# Tuning a nanobody against ABC-three component system middle component 6

The target is ABC-three component system middle component 6, from Bacillota.

Target sequence: MIINIDREPKYSLYYIGGIILELLNKNHKISIENLYKNVKVMIDENLHIDFLYYSLDWLYILSLIKVNENKVMLC

Starting nanobody, numbered sequentially along the chain: QVQLVESGGGLVQAGGSLRLSCAASGFTSSPPLAAWYRQAPGKEREWVAAILRDGSYKKYADSVKGRFTISRDNAKNTVYLQMNSLKPEDTAVYYCYVFKDDTYWGQGTQVTVSA

Structure prediction before any mutation:
């Protein structure tokens, strides 16, 4: 049986990444915990943390963010 | 030093309208995220609406979609909730929520909708 993957637009890595960048914009470092909490405010209280990590990995590969000691910030 | 002050709550008949305001002070720049939550007696606090700093992302709970509008005025650091077509089920204490470097909550404002 194929695992049913949620393909709703709100779980798009692009959409989640855009929200992350807006939360980081003109802000200091944000802990991963606070980032996840507030991404859920805009997406879904039930958003699994893996979607946050996927979006952070994507943004990191694009050189848009840095991560140090569980804090995230814009490059 | 950060303060969130809600206003605009009160008693209104079903079908009526109210506009809530949340004035934020003590921030060095506009918070990137603002939201409204509500809590009816004996229930858990529930999310109502949220808005990002530039207004590009707004989101509403299904129960209020089409009736409530969230907005903000960044020059005044104020967040608004326009509530139209109010129902008794909307009766709750409404809380302003703001995120910047940390999370902040208002003290709440009572909204009571009579049949």
């Amino acid at each position: 049986m194929i695992i049913n993957i949620d393909r709703e637009p709100k779980y798009s890595l692009y959409y989640i990444g855009g929200i992350i960048l807006e939360l980081l914009n003109k802000n200091h470092k944000i802990s991963i915990e606070n980032l996840y909490k507030n991404v859920k405010v805009m997406i879904d209280e039930n958003l699994h943390i893996d979607f946050l990590y996927y979006s952070l990995d994507w943004l990191y590969i694009l050189s848009l963010i840095k991560v140090n000691e569980n804090k995230v910030m814009l490059c | 030093q950060v303060q969130l002050v809600e206003s605009g709550g009160g008693l209104v008949q079903a079908g009526g309208s109210l506009r809530l305001s949340c004035a934020a002070s003590g921030f060095t720049s506009s918070p990137p995220l603002a939201a409204w939550y509500r809590q009816a007696p004996g229930k858990e606090r529930e999310w109502v609406a949220a808005i990002l700093r530039d207004g590009s992302y707004k989101k509403y709970a299904d129960s209020v979609k089409g009736r409530f509008t969230i907005s903000r005025d960044n020059a005044k650091n104020t967040v608004y909730l326009q509530m139209n077509s109010l129902k008794p089920e909307d009766t709750a204490v409404y809380y302003c929520y703001v995120f910047k470097d940390d999370t902040y909550w208002g003290q709440g404002t009572q909204v009571t909708v009579s049949a």

All structures here are computed, and each reported effect comes from scoring a predicted interface, not from measurement.

## Step 1: L52R, F99Y, K100N

Each step alters the parent, the best design so far. The nanobody's Leu52 (CDR2) rests on target Glu22 and Met42. In CDR3, Phe99 lies against target Leu23, Ile30, Asn34 and Asn38, while Lys100 hydrogen-bonds with target Lys26 and Asn27.

These swaps bring a large predicted loss and are dropped. No reliable pose emerges, so contacts cannot explain it, though added charge and polarity may suit these partly hydrophobic sites poorly.

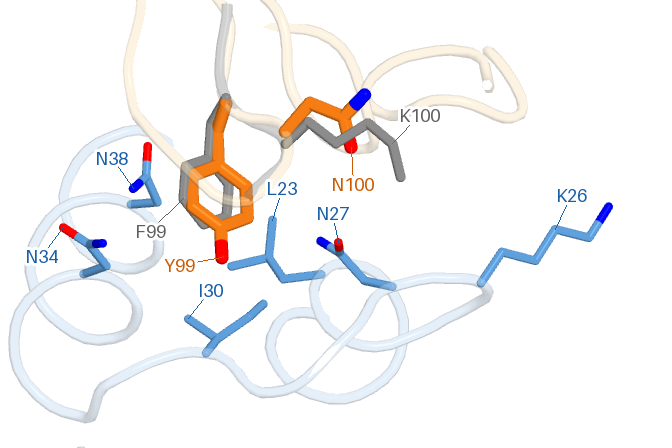
F99Y and K100N laid onto the parent's pose near target Leu23, Lys26, Asn27 and Asn38, with old side chains gray, new ones orange and target residues blue. Each close-up shows one of several predicted models, with close polar atoms joined by dashes; the description keeps to bonds found in a majority of the models.

## Step 2: P32A, D54S, K100Q

Pro32 (CDR1) touches target Leu23, Asp54 (CDR2) sits near the like-charged target Glu22, and Lys100 bonds to target Lys26 and Asn27.

The result is a predicted gain, and all three swaps carry forward. Ala32 keeps its contact, Ser54 hydrogen-bonds to Glu22, and Gln100 holds the Lys26 backbone while bonding to Asn27 through its side chain. Trading repulsion for a hydrogen bond plausibly helps, but no swap is tested alone.

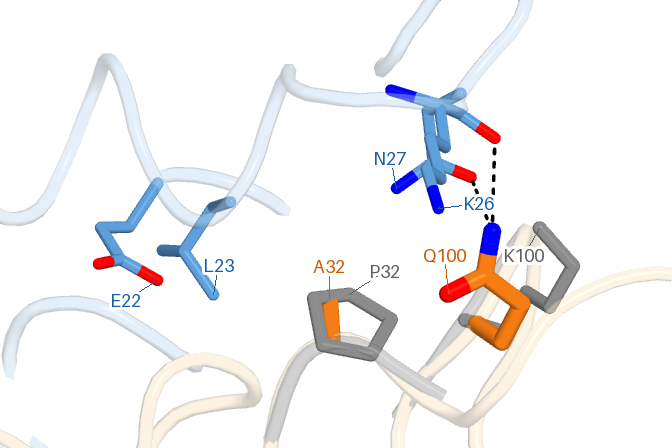
P32A and K100Q beside target Glu22, Leu23, Lys26 and Asn27.

## Step 3: L33I, R53W, F99D

Leu33 (CDR1) nestles among target Leu23, Asn38, Val41 and Met42. Arg53 (CDR2) bonds to the backbone of target Asn25 and leans on Lys26. Phe99 covers target Ile30, Asn34 and Asn38.

A large predicted loss leaves the parent in place. Ile33 misses Leu23, Trp53 only grazes Lys26, and Asp99 gives up Ile30 and Asn34 while forming a salt bridge with target Lys37. The bridge apparently cannot repay the lost contacts.

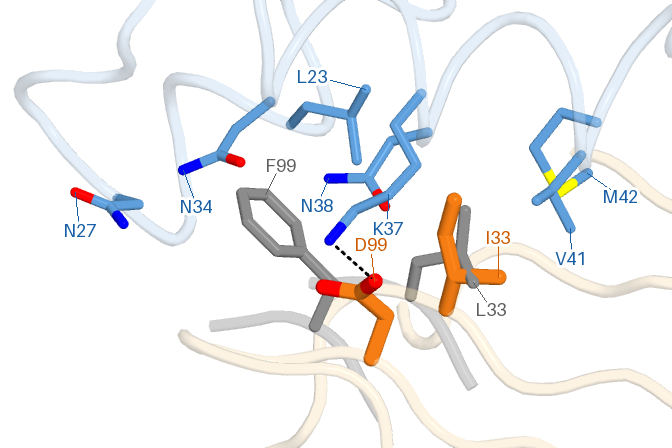
L33I and F99D among target Leu23, Lys37, Asn38, Val41 and Met42.

## Step 4: L52I, K59Y

Leu52 now contacts target Ile19, Glu22 and Met42. Lys59 (CDR2) touches target Met42 and bonds to the backbone of Ile43.

The pair gives a predicted loss and is discarded. Ile52 exchanges Ile19 for target Leu23. Tyr59 packs against target Tyr15 and hydrogen-bonds to it, but lacks the Ile43 bond, which may be the more valuable one.

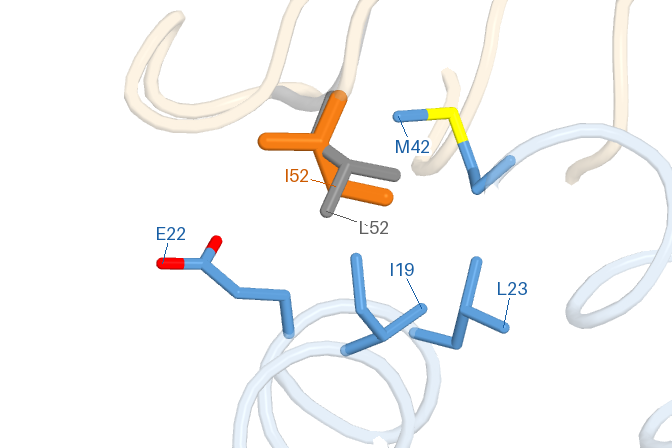
L52I with target Ile19, Glu22, Leu23 and Met42.

## Step 5: L52I, R53Y, F99S

Leu52 again starts against target Ile19, Glu22 and Met42, Arg53 against target Asn25 and Lys26, and Phe99 against target Ile30, Asn34 and Asn38.

This time the predicted loss is large, and nothing is kept. Ile52 shifts as before, Tyr53 finds no lasting partner, and Ser99 offers only a hydrogen bond to Asn38, while the nanobody's Tyr97 loses its own bond there. Removing both the arginine's reach and the phenylalanine's broad surface probably costs too much.

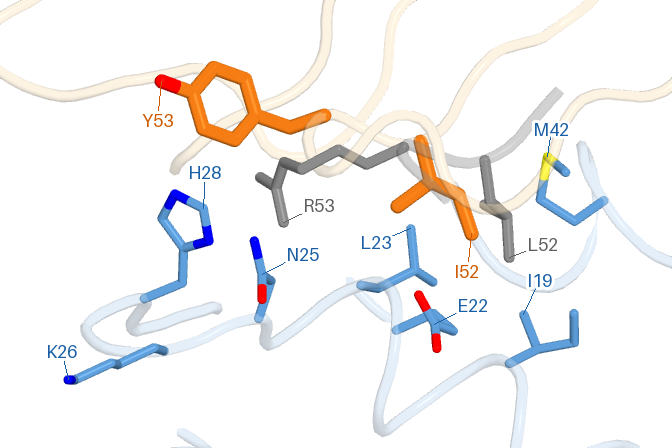
L52I and R53Y near target Glu22, Asn25, Lys26 and Met42.

## Step 6: L52V, K58Y

Leu52 spans target Ile19, Glu22 and Met42, whereas Lys58 (CDR2) merely brushes Met42.

A predicted gain makes this the new parent. Val52 keeps Glu22 and Met42 but releases Ile19, and Tyr58 remains peripheral. Elsewhere in the nanobody, Tyr97 picks up target Val41 and Lys59 leaves Met42. The smaller valine may let the surfaces settle together, but the contacts offer no clear explanation.

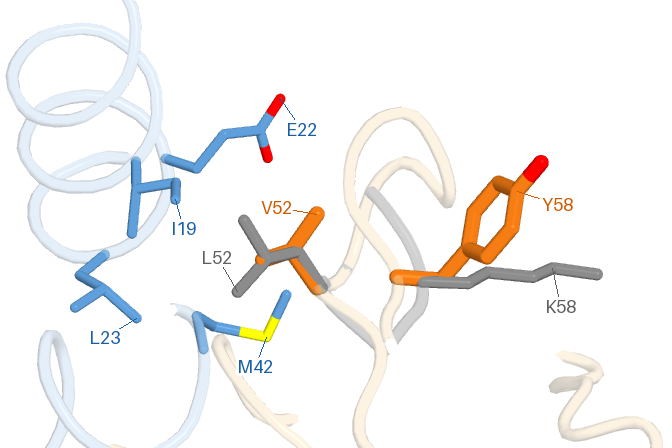
L52V and K58Y beside target Ile19, Glu22, Leu23 and Met42.

## Step 7: S54K, Y97W

Ser54 hydrogen-bonds to target Glu22. Tyr97 (CDR3) bonds to target Asn38 and rests on Val41.

The variant is rejected with a large predicted loss. It has no trustworthy pose to inspect. Lysine could in principle pair with Glu22, but it is much longer than serine, and tryptophan adds bulk while removing tyrosine's hydroxyl. Either change could be responsible.

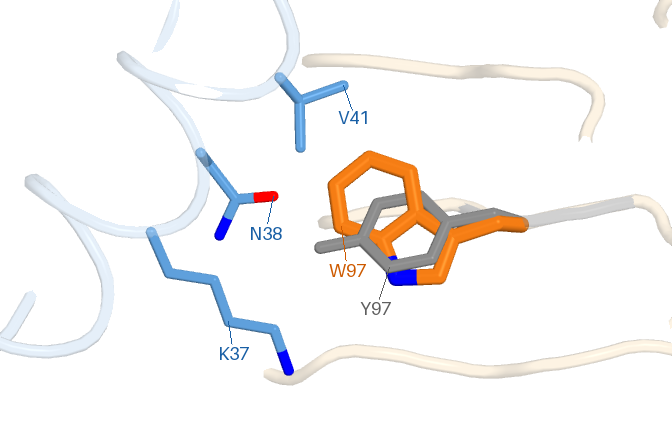
Y97W laid onto the parent's pose near target Lys37, Asn38 and Val41.

## Step 8: S29V, D101Q

Ser29 (CDR1) touches target Lys26, and Asp101 (CDR3) bonds to target Asn27 through its own backbone.

Both swaps join the parent after a predicted gain. Val29 stays on Lys26. Gln101 retains the Asn27 bond and adds bonds to the backbone of target His28 and Lys29, while the nanobody's Phe99 regains target Leu23. Glutamine is longer than aspartate and can donate hydrogen bonds, which may suit this loop, though valine could contribute too.

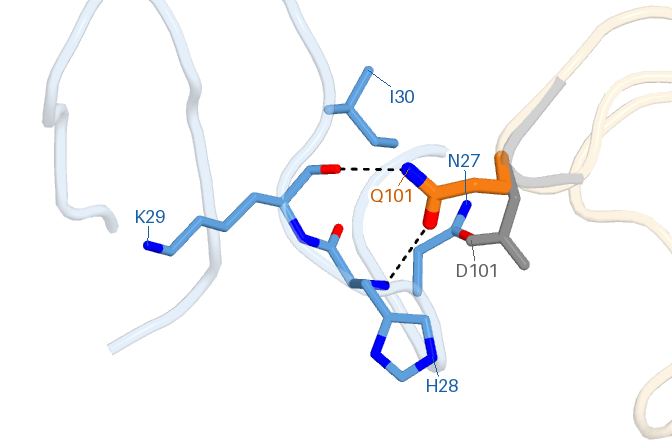
D101Q alongside target Asn27, His28, Lys29 and Ile30.

## Step 9: L33H, Y57K

Leu33 sits among target Leu23, Asn38, Val41 and Met42. Tyr57 (CDR2) lies along a target helix, over Tyr15, Gly18, Ile19 and Glu22.

The outcome is a large predicted loss, so the parent stands. The variant cannot be placed with confidence, perhaps because two largely hydrophobic contacts now have to accommodate polar or charged groups.

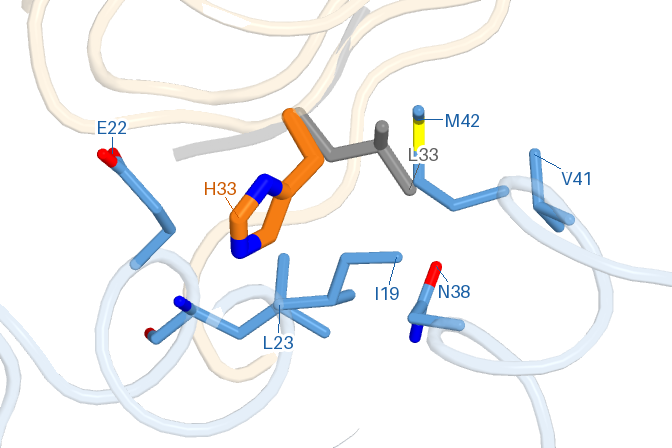
L33H laid onto the parent's pose among target Leu23, Asn38, Val41 and Met42.

## Step 10: V52Y, Q101N, T103D

Val52 contacts target Glu22 and Met42, Gln101 bonds along target Asn27, His28 and Lys29, and Thr103 (CDR3) skims target Lys37 and Asn38.

Another large predicted loss follows, and the swaps are set aside. With no dependable pose, the cause is open. Tyrosine may crowd position 52, and asparagine may be too short to reach the loop.

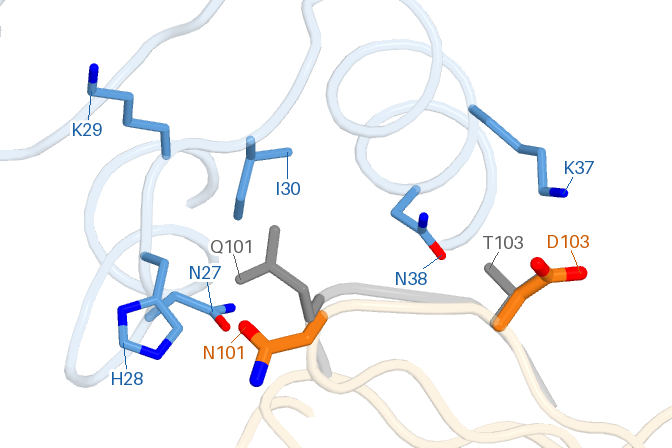
Q101N and T103D laid onto the parent's pose near target Asn27, His28, Lys29, Lys37 and Asn38.

## Step 11: V52E, Y58W

Val52 rests on target Glu22 and Met42, with Tyr58 at the fringe of Met42.

The prediction is a loss, and neither swap stays. Glu52 loses Met42 and puts a negative charge beside Glu22, to which the nanobody's Ser54 no longer bonds. Trp58 remains marginal, so charge repulsion is the likelier cause.

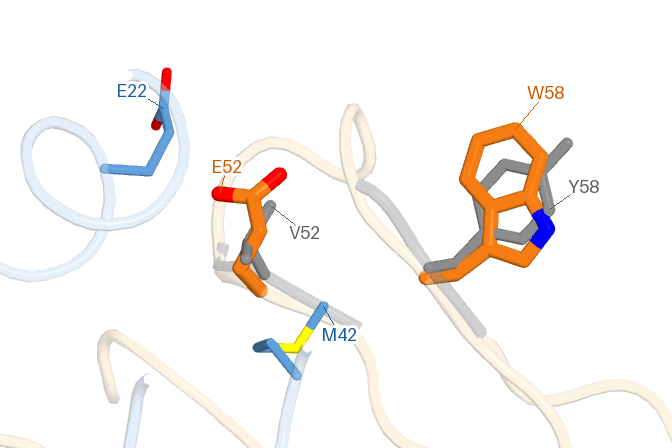
V52E and Y58W with target Glu22 and Met42.

## Step 12: S54G, T103D

Ser54 bonds to target Glu22, while Thr103 makes only faint contact with target Lys37 and Asn38.

These swaps are abandoned after a large predicted loss. Gly54 bonds to Glu22 through its backbone, and Asp103 forms a salt bridge with Lys37. However, the nanobody's Trp47 and Tyr97 lose target Val41, and Phe99 loses target Leu23. The new pairing may pull the nanobody off better contacts, or glycine may loosen CDR2.

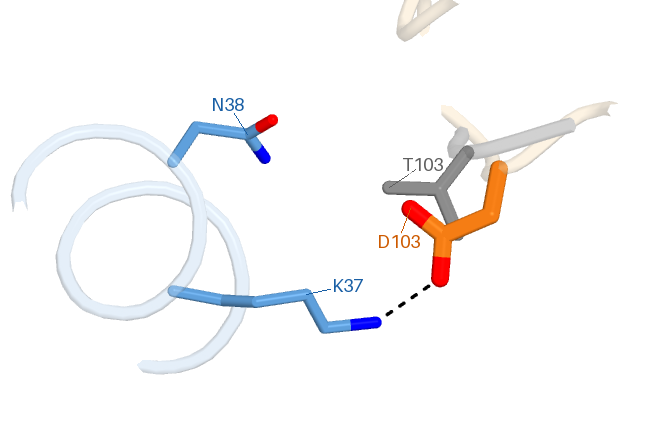
T103D beside target Lys37 and Asn38.

## Step 13: R53S, K59L

Arg53 bonds to the backbone of target Asn25 and touches Lys26. Lys59 bonds to the backbone of target Ile43, close to the like-charged target Lys10.

The parent survives, as the variant shows a large predicted loss. Ser53 still touches Lys26 and Leu59 packs against Lys10 and Ile43, but both backbone bonds vanish, as do the bonds from the nanobody's Gln101 to target His28 and Lys29. These anchors seem to outweigh relief of the repulsion.

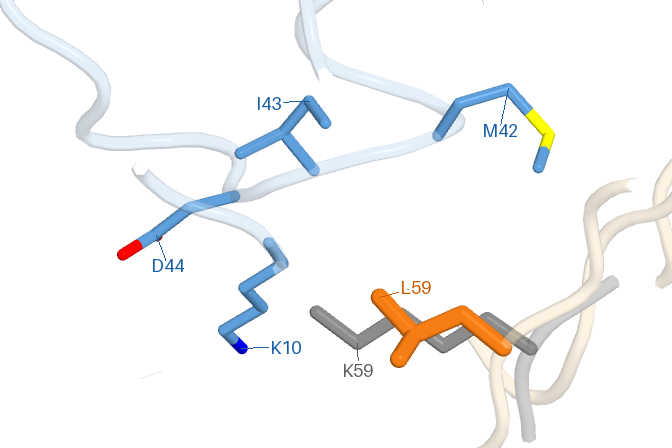
K59L among target Lys10, Met42, Ile43 and Asp44.

## Step 14: V52L, Y58I

Val52 lies against target Glu22 and Met42, and Tyr58 just reaches Met42.

A predicted loss rules out the pair. Leu52 recovers target Ile19 and Ile58 stays peripheral, but the nanobody's framework Trp47 loses its bond to the backbone of target Val41. Together with step 6, this favors the Val52 and Tyr58 combination without separating their roles.

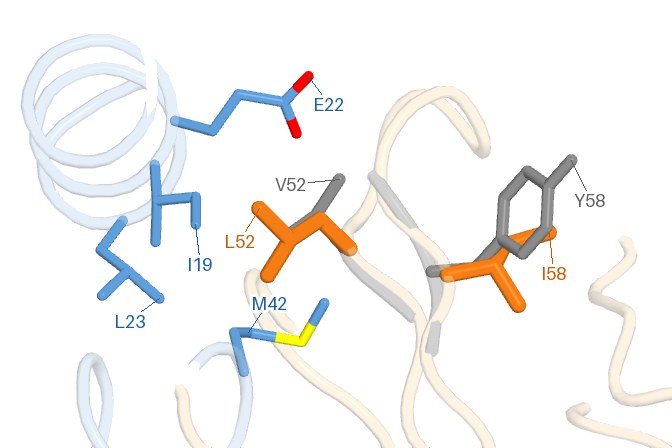
V52L and Y58I near target Ile19, Glu22, Leu23 and Met42.

## Step 15: L33F, Y58W

Leu33 meets target Leu23, Asn38, Val41 and Met42, while Tyr58 has only its glancing contact with Met42.

The predicted loss is large, and the parent is retained. Phe33 misses Asn38, and Trp58 skims Met42 and target Tyr15. The nanobody's Val52 loses Met42, Tyr97 loses Val41, and Trp47 trades its Val41 hydrogen bond for packing. The ring at position 33 may be wedging its neighbors away.

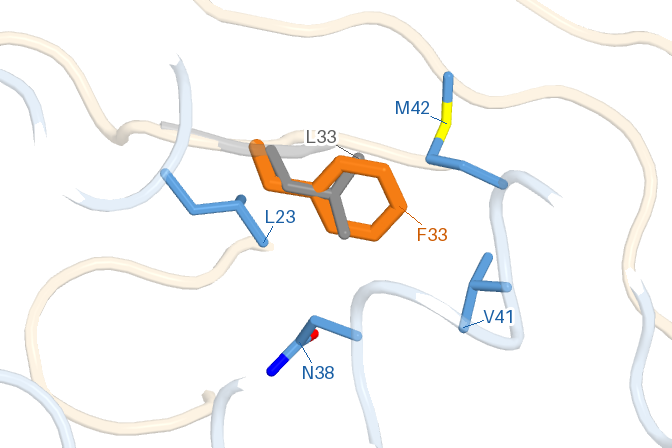
L33F among target Leu23, Asn38, Val41 and Met42.

## Step 16: I51Y, Y57K

Ile51 (CDR2) hardly contacts target Met42, whereas Tyr57 covers target Tyr15, Gly18, Ile19 and Glu22.

This pair is dropped with a large predicted loss. No convincing pose forms, as in step 9, which also includes Y57K. That casts suspicion on losing the flat ring against the helix, although Y57K never appears alone.

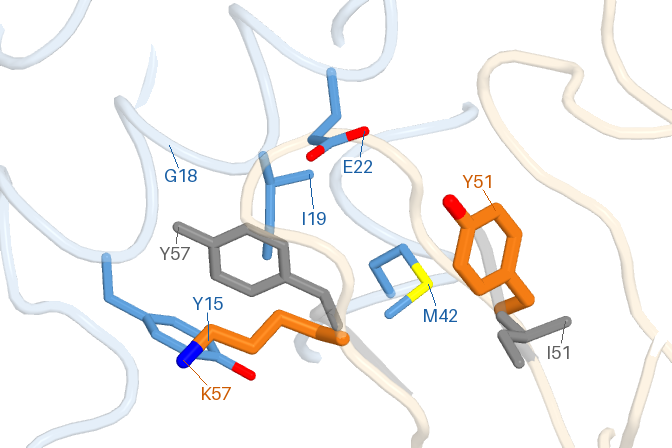
Y57K and I51Y laid onto the parent's pose near target Tyr15, Gly18, Ile19, Glu22 and Met42.

## The final design and what the target wants

The best design comes from step 8 and carries S29V, P32A, L52V, D54S, K58Y, K100Q and D101Q. It shows a large predicted gain over the start, with a confidently modelled interface.

Final sequence: QVQLVESGGGLVQAGGSLRLSCAASGFTVSPALAAWYRQAPGKEREWVAAIVRSGSYYKYADSVKGRFTISRDNAKNTVYLQMNSLKPEDTAVYYCYVFQQDTYWGQGTQVTVSA

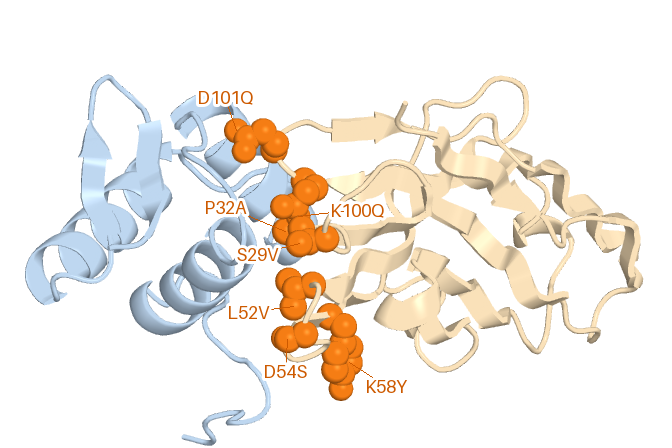
The final complex, with the target pale blue, the nanobody pale orange and side chains that differ from the start as orange spheres.

Since swaps always come in groups, preferences at single positions are inferences. Against the target's helical patch around Leu23, Asn38, Val41 and Met42, the predictions favor closely fitted side chains: Leu33, a compact Val52, and aromatic Tyr97 and Phe99, with framework Trp47 bonding to the Val41 backbone. Tyr57 supplies a ring over target Tyr15 and Ile19.

Around that patch, they favor hydrogen bonds. A small, neutral Ser54 suits target Glu22. The long Arg53 and Lys59 reach the backbone of target Asn25 and Ile43, and Gln100 and Gln101 engage the target loop from Lys26 to Lys29.

The predictions argue against acidic residues beside target Glu22, bulky or polar replacements at nanobody positions 33 and 52, giving up the ring at 57 or 99, and sacrificing packing for a salt bridge to target Lys37.